User: How does this minibinder sit on its target, a bacterial Ig-like domain-containing protein from a marine sediment metagenome?

Target: MAITSNLAGPSFQDAPAWERIVTQIWATGDGHAEQSQTVNINGILQKIVLKASSVTGNPTVTLTIDDNGDNEIFNSGAKADGATYTFSVYEPISGIMKIAVDPSADPGGSSQTLTVVITLRGIR

Starting design: SRYARFEELLEELNRILGYINAEELAQRLRVLRRAFRRFLRQGAGSPDGEAEFRELEAEAERLRAAVEEARRRQQ

Here is the predicted structure of the unmutated complex.
């Protein structure tokens, strides 16, 4: 019999959660080509947090998530840099997800870094 | 392999799009890359695989031409 571990559950108020964090980075002069990463997740995705640093170029960032069958299950739309955005979803997911971020412009300025942090939270 | 060369083409288009303002073309590339991954997963071994790949190639050539035109205009 397989032994499974649960994430720490709520005492009385919170459900157990899993979390995955991915980071994408563009430096001044790198341009703004889309970058993507894969994560392996099984469960129900319930929260997405998109955080983008503030840079001189003032790009928008667009987050997309594709499921294991290469279907787009989430698209944030264009979101300005220098802010944190939170999305509530209900997506049963299994397998390999593709997390992609497409900035609209180079970070600009001098020696700046557009850092985009995506936090995925859900339950099993 | 021809699939590896096709992947290289898509990666090159992605790099070029990182240095020009062509949001619509970037969206077209995203759709094409997604379609190619689905093709590799399910279509490559099917009876219709050759026709399907030729359609992907045709769209990639149209996209390449559009990307090159956009790059030329922005130089």
């Amino acid at each position: 019999m397989a032994i499974t571990s649960n994430l720490a559950g709520p005492s009385f108020q919170d459900a157990p959660a899993w979390e995955r964090i991915v980071t994408q980075i563009w430096a001044t002069g790198d341009g703004h080509a889309e970058q993507s990463q894969t994560v392996n997740i099984n469960g129900i995705l319930q929260k997405i947090v998109l955080k983008a640093s503030s840079v001189t170029g003032n790009p928008t960032v667009t987050l997309t998530i594709d499921d294991n069958g290469d279907n787009e299950i989430f698209n944030s739309g264009a979101k300005a840099d220098g802010a944190t955005y939170t999305f509530s979803v209900y997506e049963p997911i299994s397998g390999i997800m593709k997390i992609a971020v497409d900035p609209s412009a180079d970070p600009g300025g001098s020696s700046q870094t557009l850092t985009v942090v995506i936090t995925l939270r859900g339950i099993r | 392999s021809r699939y590896a060369r096709f992947e290289e083409l898509l990666e090159e288009l992605n790099r070029i799009l990182g240095y020009i303002n062509a949001e619509e073309l970037a969206q077209r590339l995203r759709v094409l890359r997604r379609a190619f991954r689905r093709f590799l997963r399910q279509g490559a071994g099917s009876p219709d695989g050759e026709a399907e790949f030729r359609e992907l190639e045709a769209e990639a050539e149209r996209l390449r031409a559009a990307v090159e035109e956009a790059r030329r205009r922005q130089q």

Advisor: The binder's first helix and the following loop lie along a target loop. Binder N14 hydrogen-bonds to the backbone of target E34, G18 and I20 bond through their backbones to H32, and Y19 bonds to the backbone of G29 and D30. From the second helix, R30, R34 and R41 form salt bridges with an acidic patch comprising target E34, D66, D70, E72 and D102, while R37 and R38 also touch D70. All structures and outcomes here come from computation, with nothing measured.

User: What does A26N+R41K do in the first trial?

Advisor: It ranks higher than the start, and both replacements carry forward. In the second helix, A26 only grazes target D102, whereas asparagine hydrogen-bonds to it. K41 keeps the arginine's salt bridge with target D70 and its bond to the N68 backbone. The added hydrogen bond may explain the gain, though the replacements are not tested separately.

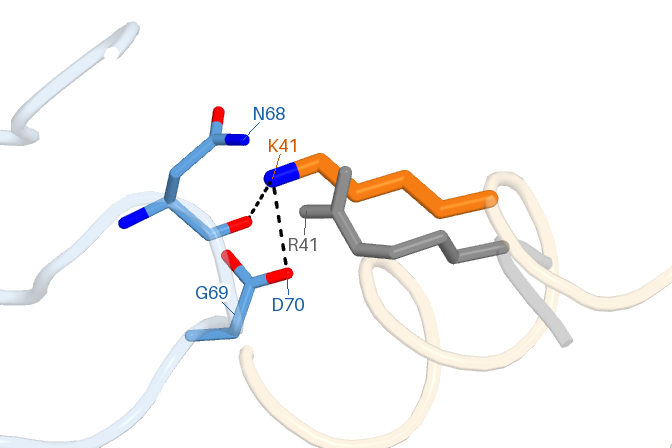
R41K beside target N68, G69 and D70, with the old side chain gray, the new one orange and target residues blue. Here and below, any dashes link polar atoms that lie close in one sampled model; a bond that most other predictions lack is treated as absent in the text.

User: And R34D+R38N, along the same helix?

Advisor: That scores far below the best design so far, with no reliable pose. R34 normally bridges target D66 and E72, and R38 bonds to the D70 backbone. Removing both positive charges and putting an aspartate opposite acids probably turns attraction into repulsion.

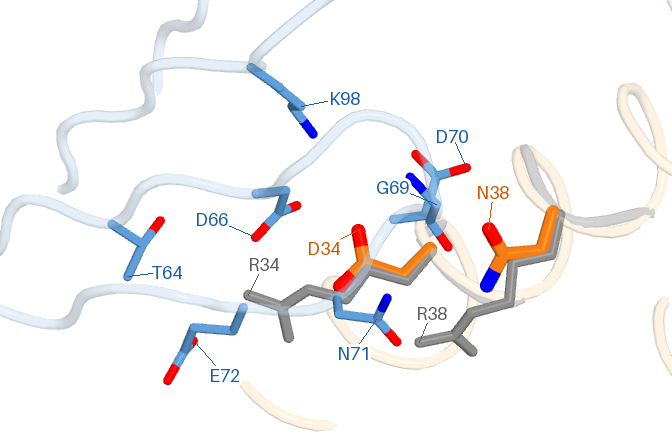
R34D+R38N laid onto the earlier pose, near target D66, D70 and E72.

User: How does G18D+K41R fare?

Advisor: It ranks far lower and cannot be placed with confidence. Arginine at 41 already makes the same contacts as lysine in the starting design, so suspicion falls on G18D. The glycine pairs backbone to backbone with target H32, an approach that may leave little room for a side chain.

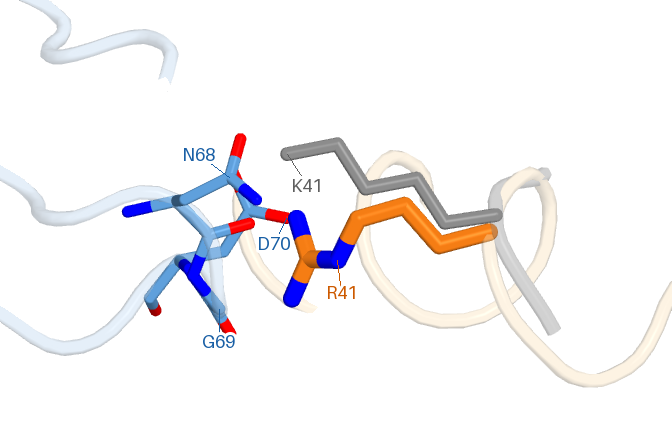
K41R laid onto the earlier pose, by target N68, G69 and D70.

User: What about Y19K+R37I?

Advisor: The pair scores far below the best design so far, and its position is uncertain. Y19 rests on target D30 and G31, while R37 here bridges D66 and D70. Losing the ring's packing or the arginine's charge could each be responsible.

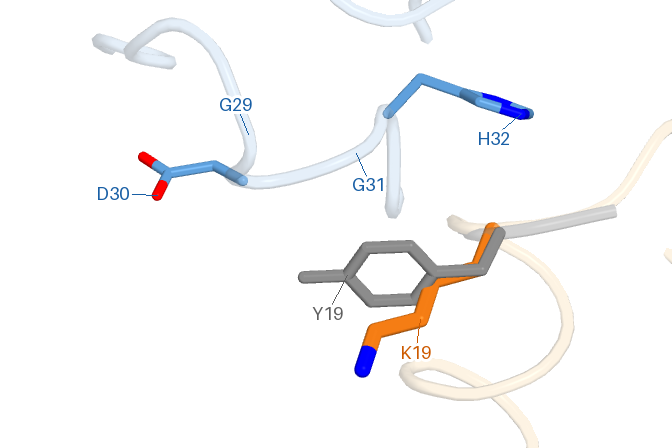
Y19K laid onto the earlier pose, against target G29 to H32.

User: What happens with N26R+V31L?

Advisor: This ranks higher and becomes the best design so far. Where N26 simply hydrogen-bonds to target D102, the longer, charged arginine forms a salt bridge with it, lies against H32, and bonds to that histidine and the backbones of H32 and P103. That plausibly drives the gain. Neither V31 nor L31 touches the target steadily, though an indirect contribution is possible.

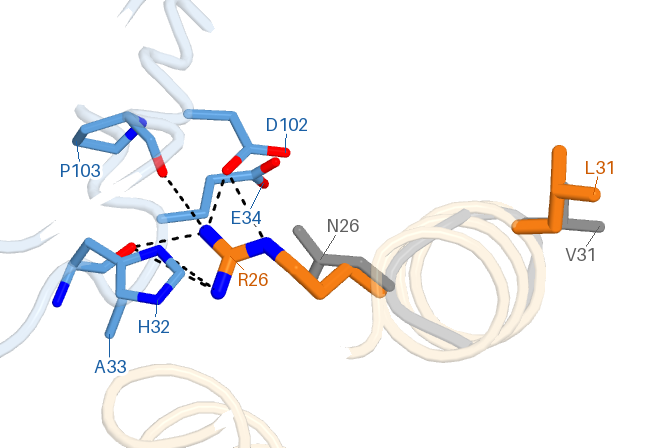
N26R+V31L, with target H32, D102 and P103.

User: How does Y19R+R34K compare?

Advisor: It ranks lower. R19 still bonds to the target loop's backbone and rests on D30, but loses tyrosine's packing on G31. K34 hardly reaches target D66 and E72, which arginine bridges. Charge alone seems insufficient at 34, where arginine's longer reach and broad tip may matter.

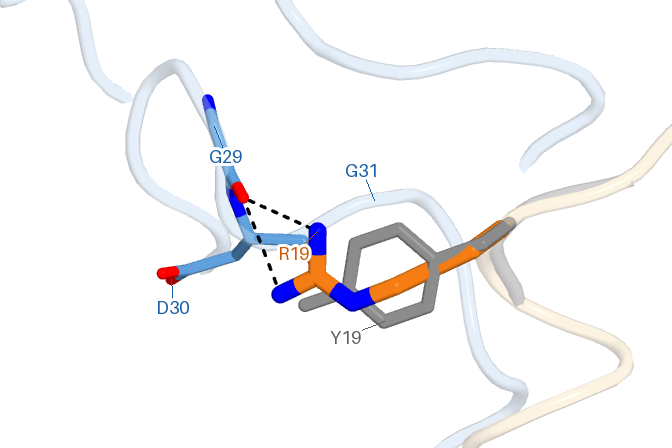
Y19R beside target G29, D30 and G31.

User: And E23A+R26K in the second helix?

Advisor: It scores above the best design so far, so both replacements stay. E23 sits near the similarly negative target D102, and alanine makes no steady contact, presumably relieving repulsion. K26 keeps arginine's hydrogen bonds and salt bridge, while packing against D102 instead of H32. Either change could contribute.

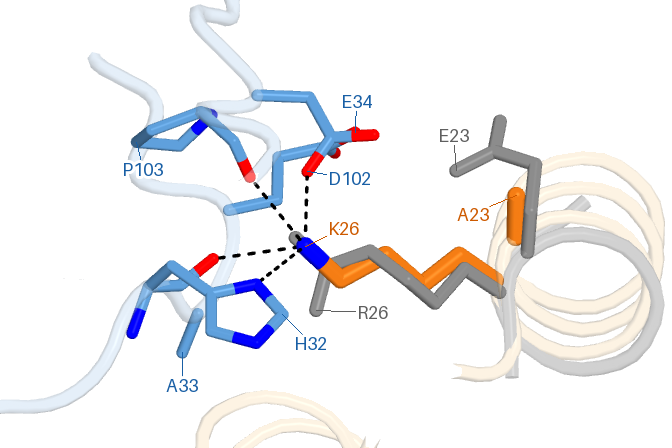
E23A+R26K near target H32, D102 and P103.

User: What does L17T+R38L give?

Advisor: A design that ranks lower. Position 17, in the first helix, only brushes target H32 with either residue. The visible loss is at 38: arginine lies against target D70 and bonds to its backbone, while leucine, with no side-chain donor, merely skims G69 and D70.

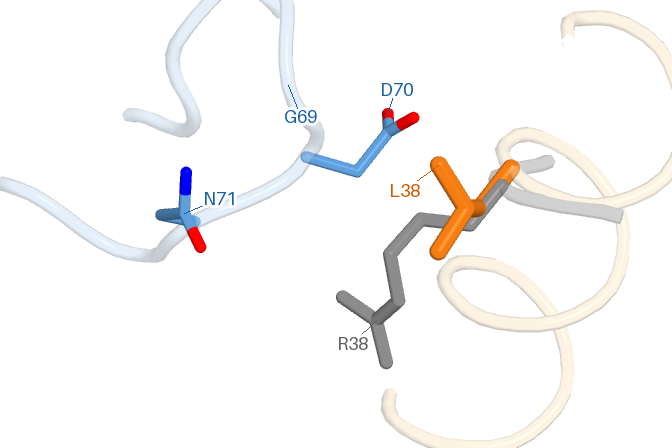
R38L next to target G69, D70 and N71.

User: How about I20Y+R30Y?

Advisor: This trial scores below the best design so far. The backbone bond from loop position 20 to target H32 survives. Y30 trades arginine's salt bridges with target E34 and D102 for hydrogen bonds to D66 and E72. Binder R34 meanwhile loses its bridge to D66 and shifts toward D70, so the tyrosine seems to intrude on its neighbor's partners.

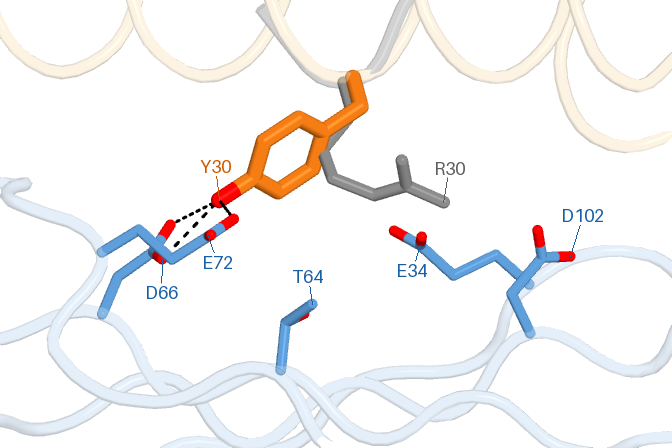
R30Y among target E34, D66, E72 and D102.

User: What comes of N14K+G18Y in the first helix?

Advisor: It ranks far lower, leaving no trustworthy pose. N14 and G18 normally hold the target backbone at E34 and H32. A bulky ring may obstruct that close approach, and lysine may not reproduce the short amide's bond.

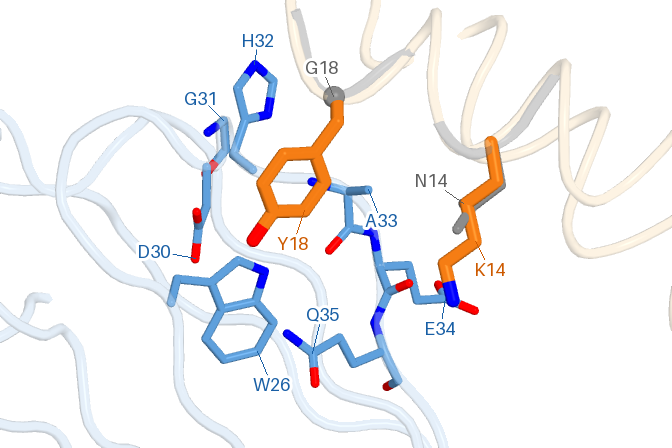
N14K+G18Y laid onto the earlier pose, along target H32, A33 and E34.

User: And K26L+R30H?

Advisor: The result is far below the best design so far, with no dependable placement. K26 and R30 both bridge target D102. Leucine is uncharged and histidine is short and mostly neutral, so that acid probably loses both partners.

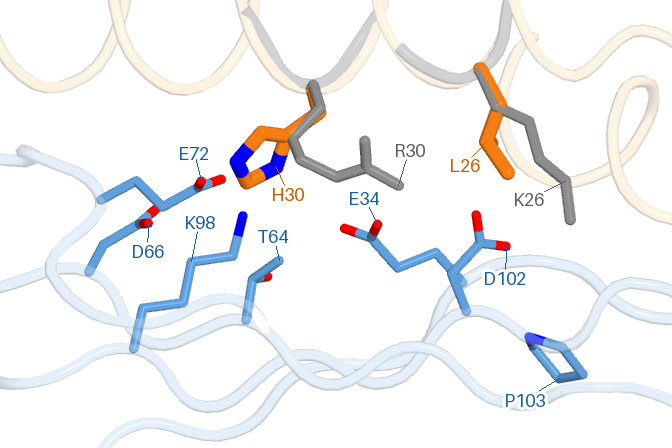
K26L+R30H laid onto the earlier pose, facing target E34, D102 and P103.

User: How does R30V+R38F do?

Advisor: It ranks far lower. V30 scarcely touches target E34, forfeiting the salt bridges to it and D102. F38 only grazes target G69 and D70, without arginine's bond to the backbone. Hydrophobic side chains appear poorly matched to this polar surface.

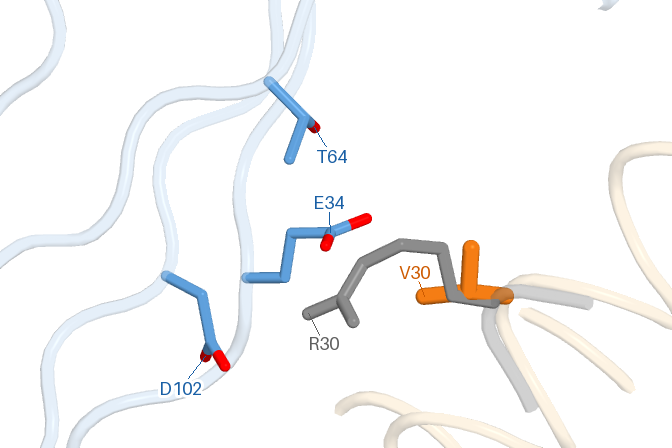
R30V with target E34, T64 and D102.

User: What about L17P+R30F?

Advisor: That scores far below the best design so far, and no pose is credible. L17 has little target contact, but proline could distort the helix just before G18. Phenylalanine also cannot replace R30's salt bridges, so there are plausible causes in both helices.

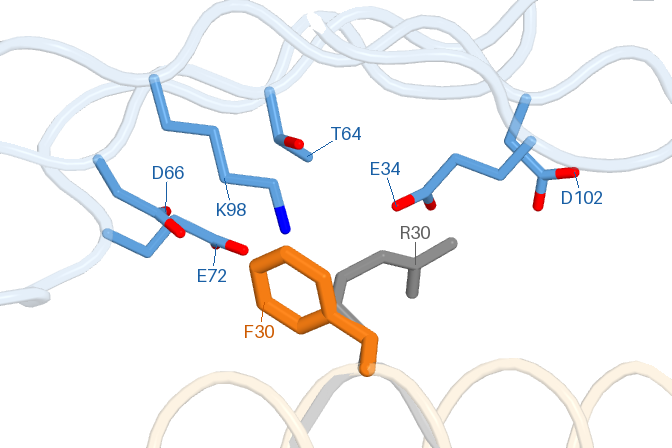
R30F laid onto the earlier pose, near target E34, D66 and D102.

User: Where does R34Q+R37I land?

Advisor: It ranks far lower. Q34 loses the bridges to target D66 and E72, and I37 loses the one to D70, leaving only glancing contact. Binder R30 moves toward T64 and D66, giving up D102. Removing R37's positive charge from beside target K98 evidently does not compensate.

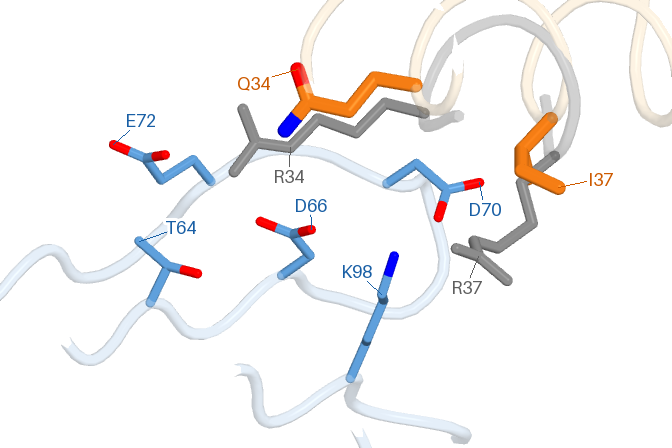
R34Q+R37I opposite target D66, D70, E72 and K98.

User: And G18N+I20L?

Advisor: It scores far below the best design so far, without a convincing pose. Both original residues bond to target H32 through their backbones. Since even tyrosine at 20 preserves that bond, losing glycine is the likelier cause, though this trial does not isolate it.

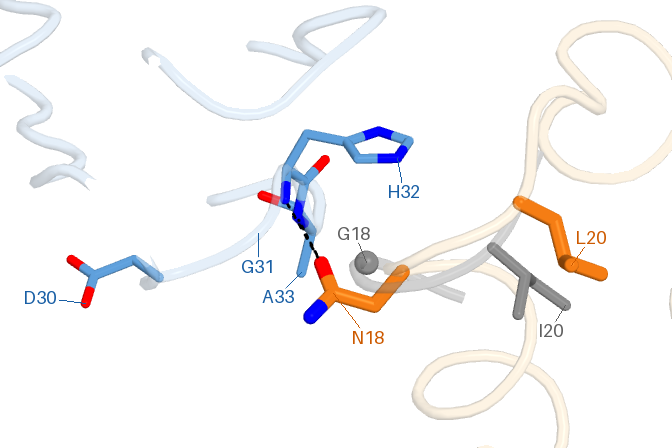
G18N+I20L beside target D30 to A33.

User: What is the outcome of N14H+R30Y?

Advisor: The design ranks far lower, and its placement is unresolved. R30Y retains a pose when paired with I20Y, so the larger drop hints that histidine poorly replaces N14's bond to the target E34 backbone.

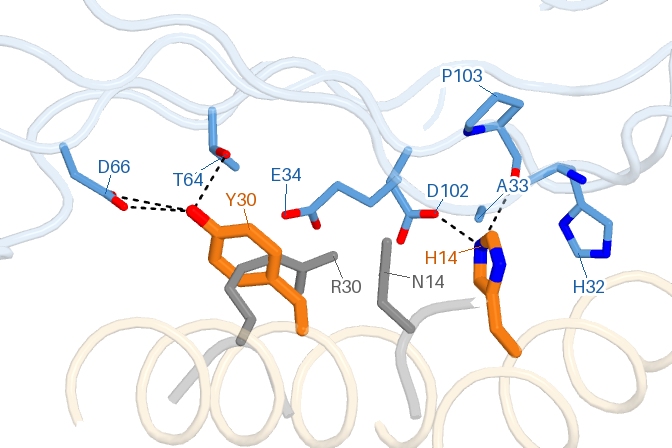
N14H+R30Y near target E34, D66 and D102.

User: How does L17Y+R30Q turn out?

Advisor: Far below the best design so far. Y17, like leucine, hardly meets target H32. Q30 rests against target E34 but cannot form salt bridges. Binder R33 picks up a bridge to E34, yet the result suggests that this cannot substitute for arginine at 30.

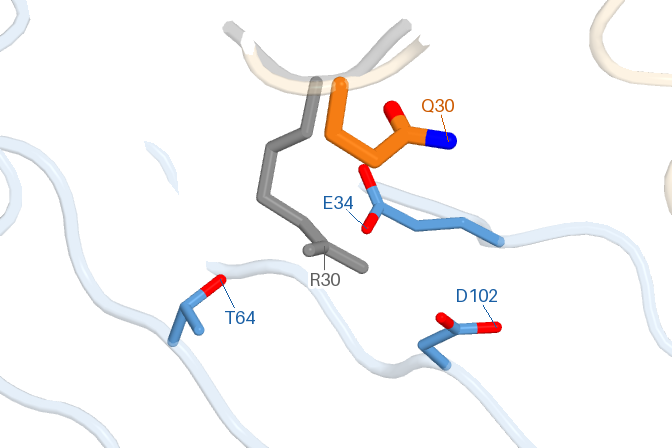
R30Q beside target E34, T64 and D102.

User: And N14D+K41E?

Advisor: It ranks far lower, with no reliable pose. Aspartate lacks the amide donor that N14 can offer the target E34 backbone, and glutamate puts a negative charge where K41 bridges target D70. Both probably disagree with this acidic surface.

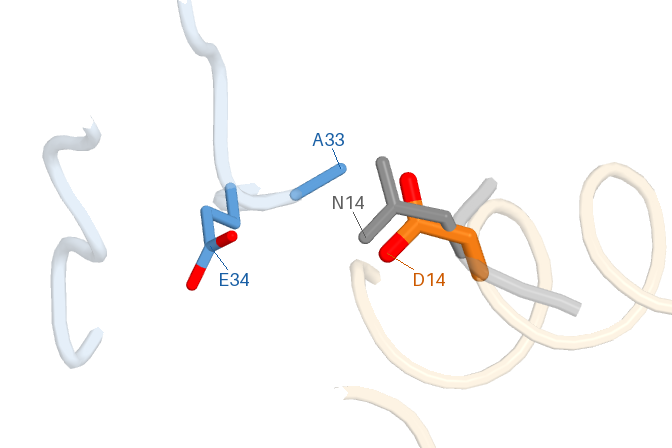
N14D by target A33 and E34.

User: Which design is best overall, and what does this target want?

Advisor: The best carries E23A+A26K+V31L+R41K. It ranks far higher than the start and has a confidently predicted interface.

Final design: SRYARFEELLEELNRILGYINAAELKQRLRLLRRAFRRFLKQGAGSPDGEAEFRELEAEAERLRAAVEEARRRQQ

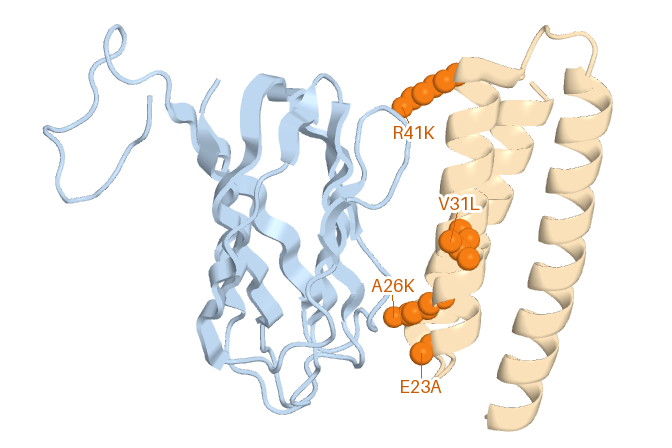
The final complex, with the target pale blue, the binder pale orange and side chains that differ from the start as orange spheres.

The predictions favor a close fit along the target's G29 to E34 loop: asparagine at binder position 14, glycine at 18, tyrosine at 19 and a backbone bond from 20. On the second helix, they favor long, positive side chains. Lysine or arginine at 26 reaches target D102, H32 and P103. Arginine at 30 bridges E34 and D102, arginine at 34 bridges D66 and E72, and arginines at 37 and 38 join lysine or arginine at 41 around D70.

They disfavor acids facing this patch, including at 23, where alanine is retained, as well as side chains at 18 and neutral or hydrophobic substitutes for the interface arginines. Because the replacements come in pairs, each position's individual contribution remains an inference.